Substitutions in a nanobody against a coil containing protein

The starting design is a 119-residue nanobody modelled against a largely helical surface of its target, a coil containing protein.

Target sequence: MNALQIAANPTFQAIAIQEALETLSSDTGIAVTALIEQFPRNLKLQTRVAEMVAKAAEVMAESLNK

Starting nanobody: EVQLVESGGGLVQPGGSLTLSCAASGSSISTYSLAWYRQAPGKKRELVAGITADGVINYMDSVKGRFTISRDNAKNSVYLQMNSLRAEDTAVYYCAAFTYVGGPFELYWGQGTLVTVSS

Predicted structure:
């Protein structure tokens, strides 16, 4: 299973996106609920979360192919 | 580094129930997302359920209403309560822990526990 297939899985996306927002919340001091509310209009946040999720999918794919 | 050990698998009749446990050691799981994956013979490993560090839960569609994931950070453990089991739930079940905290994404797997649902 490759990283693109993992990243497309809706359950994976839901968990990985939420954990990314929780991590960003801890790092920035901005509440998770506030990050969720601004997410649709905040391109920097969207880009950062997408990078985190893509990296998670890459690591997952590497792990599953061992 | 986190080590994960699953237990609770076994043989069960359709409609039956099992509770899977996953005990973590090496580090606290409190900052980790936890998940259960399963792999049936000849199939790819698939994500069944996950729970984030803050307790947000997601399930694959086919198990919603039948399976319940939970975490107990004090016991450094994650659980999967499986009810109304079906033959198609037969698989090796794997516990996974992952996090973005501390830099690059970290991912750890257990060795798996076998669940067989057969009449």
């Amino acid at each position: 299973m490759n990283a693109l297939q993992i990243a497309a899985n809706p359950t994976f996306q839901a968990i990985a996106i939420q954990e990314a927002l929780e991590t960003l919340s801890s790092d920035t001091g901005i509440a998770v609920t506030a990050l969720i509310e601004q997410f649709p209009r905040n391109l920097k946040l969207q880009t950062r979360v997408a990078e985190m999720v893509a990296k998670a999918a890459e690591v997952m794919a590497e792990s599953l192919n061992k | 580094e986190v080590q994960l050990v699953e237990s609770g698998g076994g043989l069960v009749q359709p409609g039956g129930s099992l509770t899977l446990s996953c005990a973590a050691s090496g580090s606290s799981i409190s900052t980790y997302s936890l998940a259960w994956y399963r792999q049936a013979p000849g199939k790819k490993r698939e994500l069944v359920a996950g729970i984030t560090a803050d307790g947000v839960i997601n399930y694959m569609d086919s198990v919603k209403g039948r399976f319940t994931i939970s975490r107990d950070n004090a016991k450094n453990s994650v659980y999967l309560q499986m009810n109304s089991l079906r033959a198609e739930d037969t698989a090796v079940y794997y516990c996974a822990a992952f996090t973005y905290v501390g830099g690059p994404f970290e991912l750890y797997w257990g060795q798996g526990t076998l669940v067989t649902v057969s009449s």

CDR1 and CDR2 lie along the target's Thr11 to Glu22 stretch, while CDR3 and the framework also reach its Met52 to Leu64 stretch. Numbering is sequential, following no antibody scheme. All structures and outcomes here are computed, and none has been checked by experiment. Each step makes one substitution in the template, the best nanobody so far.

1. CDR2 Gly50 grazes target Ile15. Is the G50Y variant predicted to bind more weakly than the template, or more strongly? Result: Far more weakly, most likely. No reliable pose emerges, so a lack of room for the ring is only an inference.

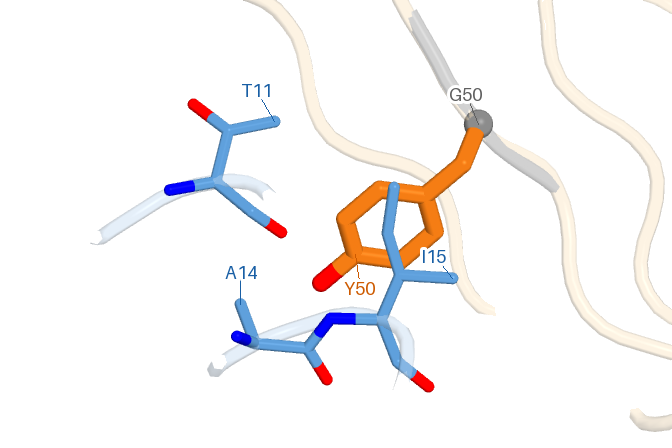
G50Y overlaid on the template's pose, with the old residue gray, the new one orange and target Thr11, Ala14 and Ile15 blue. Only one of the repeated predictions is pictured each time, with dashes for its possible hydrogen bonds; a bond that most other predictions lack is treated as absent in the text.

2. CDR2 Asp54 rests against target Glu22 and hydrogen-bonds to it through the backbone, bringing two negative charges together. How does D54P compare with the template in predicted affinity? Result: It falls short. Its pose is uncertain, but proline lacks an amide hydrogen and may break that bond or distort the loop.

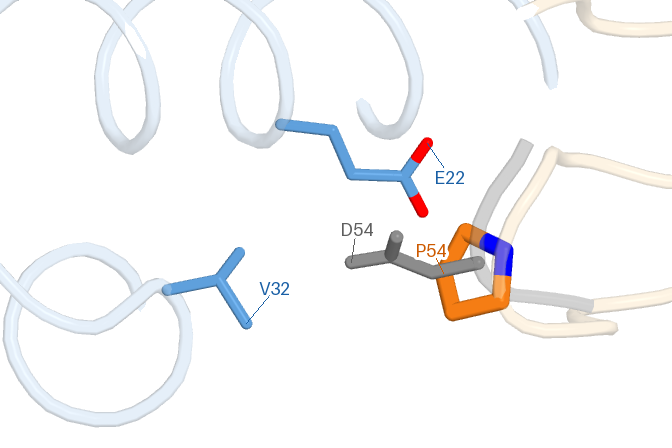
D54P beside target Glu22 and Val32.

3. The template still has Asp54 against target Glu22. Would D54L be expected to outcompete it? Result: Yes, by a wide margin, and it becomes the template. Leu54 keeps the backbone bond and packs against target Glu22 and Val32. The gain probably combines relief of charge repulsion with added nonpolar contact.

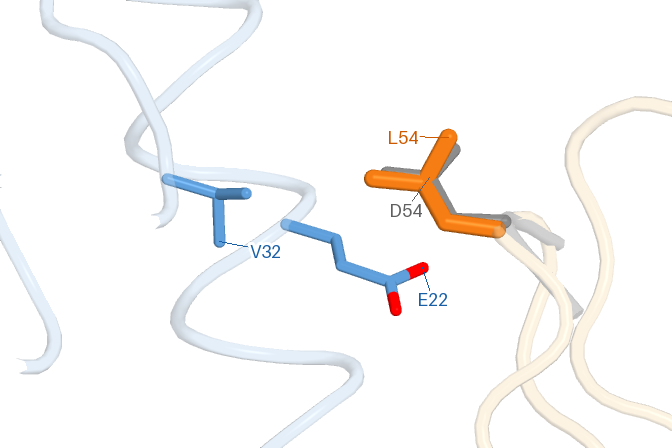
D54L beside target Glu22 and Val32.

4. CDR1 Ser33 touches target Glu19 and hydrogen-bonds to it. Is S33D harmful or helpful to the modelled complex? Result: Very harmful. The variant cannot be placed with confidence. Replacing a hydroxyl donor with a carboxylate probably turns attraction to the glutamate into repulsion.

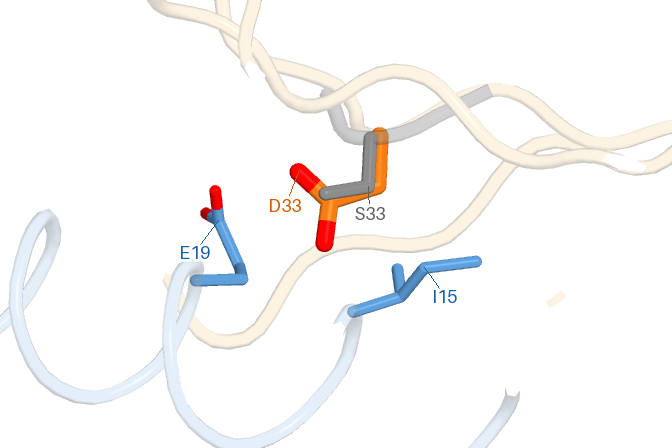
S33D near target Ile15 and Glu19.

5. CDR1 Tyr32 only brushes target Glu19. Is Y32R predicted to weaken binding or strengthen it? Result: Probably neither; the two are roughly equal. Arg32 stays just as peripheral, apparently forming no salt bridge, while binder Thr52 and Ala53 lose contacts with target Glu19.

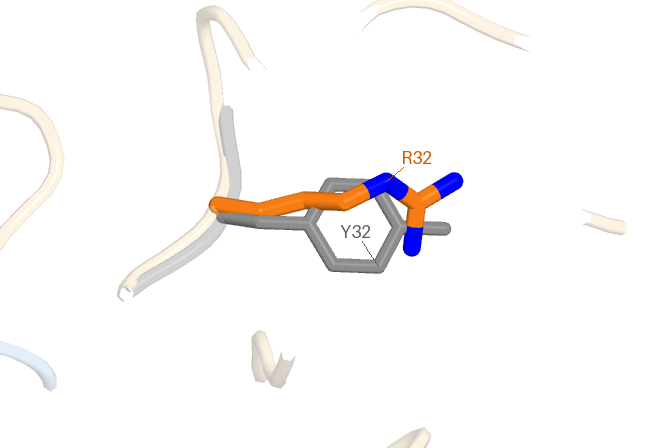
Y32R, with no target residue close enough to draw.

6. CDR3 Thr99 has only marginal contact with target Glu19. How does T99R compare with the template in predicted affinity? Result: It outperforms the template and replaces it. Arg99 still hardly touches that glutamate, and binder Thr52 and Ala53 lose the same contacts as in step 5. The contacts do not explain the gain.

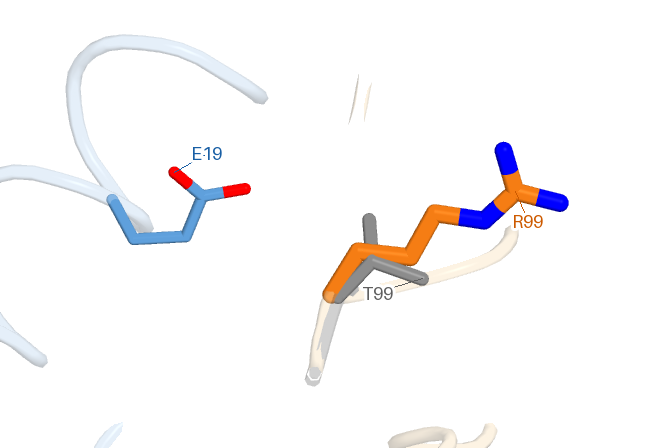
T99R near target Glu19.

7. CDR2 Tyr59 makes a backbone hydrogen bond to target Thr11. Would Y59G be expected to outcompete the template? Result: Plausibly not; they look evenly matched, and the template stays. Gly59 merely skims the threonine, but binder Ala53 regains its backbone bond to target Glu19, which may compensate.

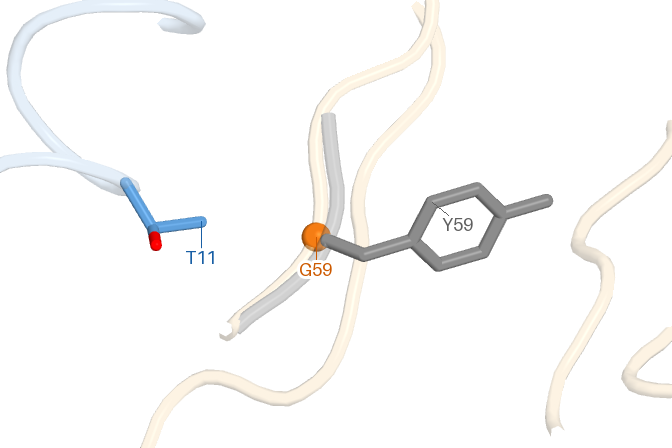
Y59G beside target Thr11.

8. CDR2 Val56 leans on target Gln18. Is V56L harmful or helpful to the modelled complex? Result: Neither; roughly neutral. Leu56 keeps the same partner. Nearby contacts shift, with target Ile15 gaining binder Thr52 and losing binder Leu47, so the extra bulk seems to rearrange packing without improving it.

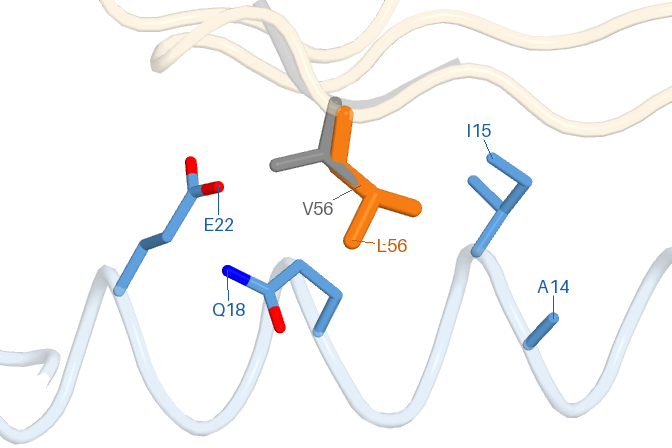
V56L with target Ala14, Ile15, Gln18 and Glu22.

9. Binder Leu54 packs against target Glu22 and Val32, with a backbone bond to the former. Is L54S predicted to bind more weakly than the template, or more strongly? Result: More weakly, most likely. Ser54 adds a side-chain hydrogen bond to target Glu22, but the packing goes, as does binder Ala53's bond to that glutamate. Serine is also uncharged, so leucine apparently offers more than charge removal.

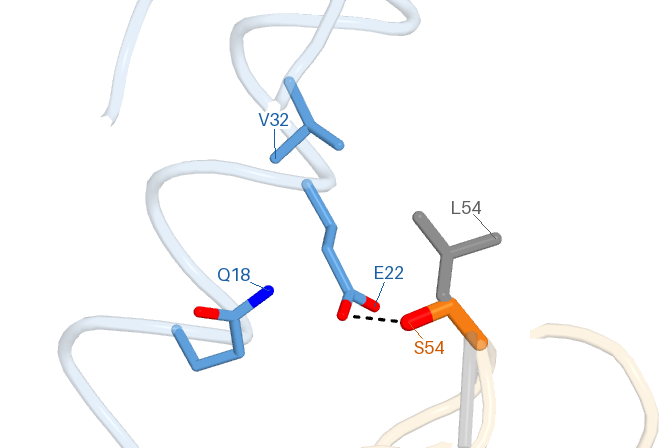
L54S with target Gln18, Glu22 and Val32.

10. Binder Val56 still rests on target Gln18. How does V56S compare with the template in predicted affinity? Result: It matches closely. Ser56 keeps that contact, and binder Thr52 and Ala53 recover theirs with target Glu19. With leucine also tolerated, this position seems undemanding in size and polarity.

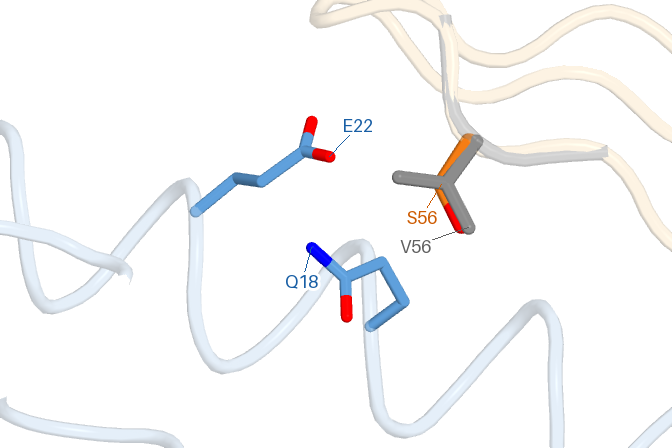
V56S near target Gln18 and Glu22.

11. Binder Ser33 hydrogen-bonds to target Glu19 in a template that now carries Arg99. Would S33D be expected to outcompete this template? Result: No, plausibly it would lose heavily. Asp33 sits near the negative charges of target Glu19 and Glu22. Binder Ala53 loses its bond to the latter, and binder Tyr100 loses contacts with target Ala16 and Ala20. Repulsion probably unsettles the surrounding interface.

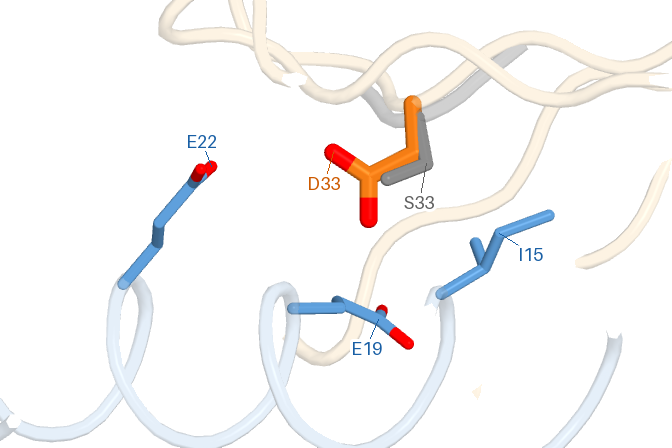
S33D with target Ile15, Glu19 and Glu22.

12. CDR2 Asn58 lies against target Ala14 and Ile15. Is N58R harmful or helpful to the modelled complex? Result: Roughly neutral. Arg58 keeps both contacts, while binder Ala53 regains its bond to target Glu19 and binder Leu47 slips off target Ile15. These nonpolar partners presumably offer a positive charge nothing.

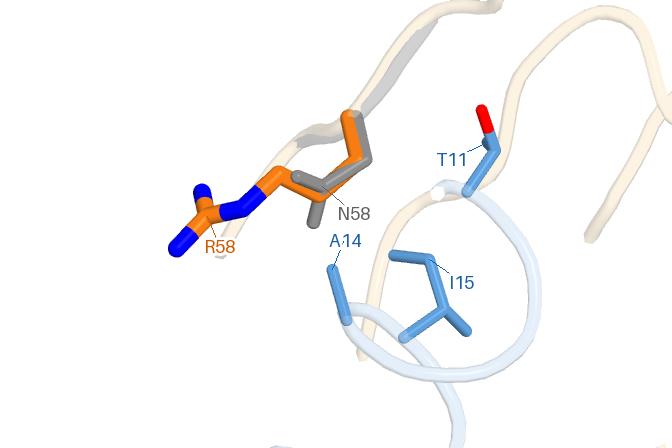
N58R with target Thr11, Ala14 and Ile15.

13. CDR3 Pro104 makes no consistent contact with the target. Is P104G predicted to weaken binding or strengthen it? Result: Strengthen it, most likely, and this variant becomes the template. Gly104 only grazes target Lys55, too little to explain the gain. A freer backbone may help neighbouring loop residues settle.

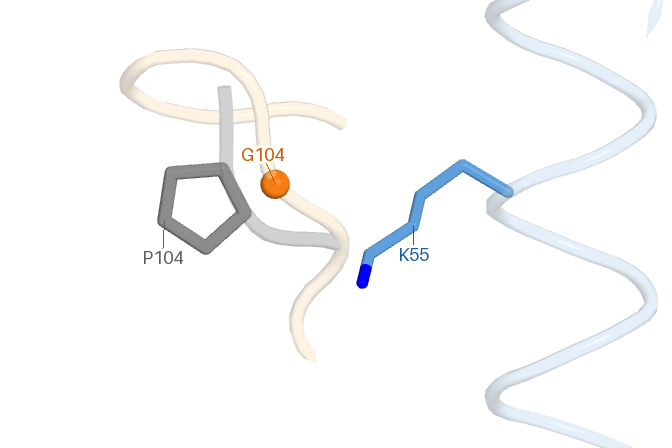
P104G near target Lys55.

14. CDR3 Tyr100 hydrogen-bonds to the backbone of target Ala16 and nestles among target Glu19, Ala20, Thr23, Met52 and Ala56. How does Y100L compare with the template in predicted affinity? Result: It falls short. Leu100 keeps most of the packing and gains a backbone bond to target Glu19, but loses target Ala16 and Ala56. Tyrosine's reach and hydroxyl probably suit this pocket better.

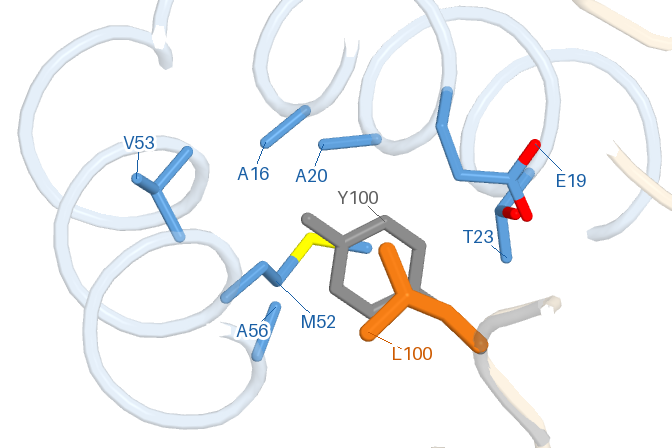
Y100L among target Ala16, Glu19, Ala20, Thr23, Met52, Val53 and Ala56.

15. CDR2 Thr52 packs against target Gln18 and Glu22 and hydrogen-bonds to the latter. Would T52S be expected to outcompete the template? Result: Plausibly not; they look evenly matched. Ser52 loses the packing but keeps the bond, and binder Tyr100 gains one to the backbone of target Met52. The hydroxyl at 52 may matter more than the methyl.

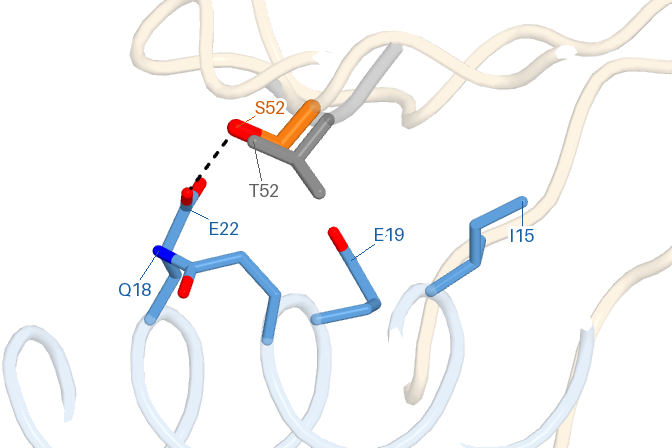
T52S with target Ile15, Gln18, Glu19 and Glu22.

16. Binder Asn58 still touches target Ala14 and Ile15. Is N58F harmful or helpful to the modelled complex? Result: Neither, so the template stays. Phe58 keeps both partners and also reaches target Gln18. As with arginine, a larger side chain seems tolerated but unrewarded.

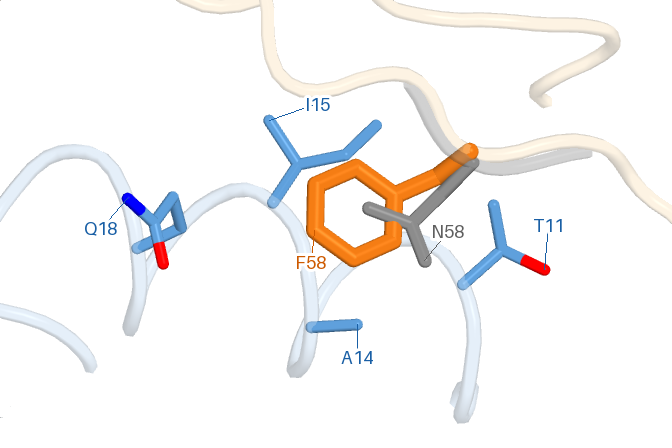
N58F with target Thr11, Ala14, Ile15 and Gln18.

17. CDR3 Leu107 presses on target Val59 and Met60. Is L107A predicted to bind more weakly than the template, or more strongly? Result: More weakly, most likely. Ala107 scarcely reaches the methionine. Although binder Phe105 now contacts that residue, the short side chain probably leaves this hydrophobic patch underfilled.

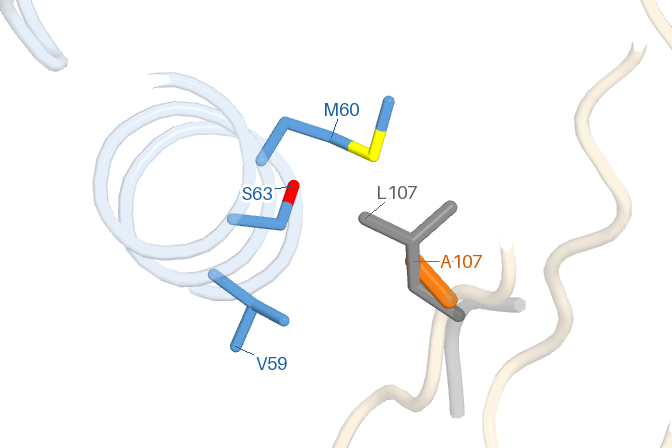
L107A near target Val59, Met60 and Ser63.

The best design of the series is D54L/T99R/P104G, predicted to bind far better than the start, with a confidently modelled interface.

Final nanobody: EVQLVESGGGLVQPGGSLTLSCAASGSSISTYSLAWYRQAPGKKRELVAGITALGVINYMDSVKGRFTISRDNAKNSVYLQMNSLRAEDTAVYYCAAFRYVGGGFELYWGQGTLVTVSS

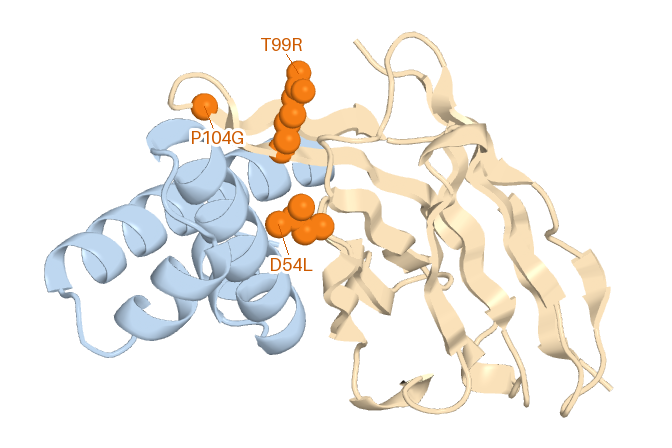
The final complex, with the target pale blue, the binder pale orange and D54L/T99R/P104G as orange spheres.

Around target Glu19 and Glu22, the predictions favor uncharged hydrogen-bond donors on the binder: serine at 33, threonine or serine at 52, and the backbone at 53 and 54. Leucine is preferred at 54, where it reaches target Val32. Binder Tyr100 spans the two helical stretches, and binder Leu107 covers target Val59 and Met60. The binder's Tyr37, Leu47, Phe98, Phe105 and Trp109 supply further hydrophobic packing, though none is varied here.

The predictions also favor binder Arg99 and Gly104, for reasons the contacts leave open, and tolerate the substitutions tried at 32, 56, 58 and 59. They argue against aspartate at 33 or 54, proline or serine at 54, tyrosine's bulk at 50, and smaller side chains at 100 and 107.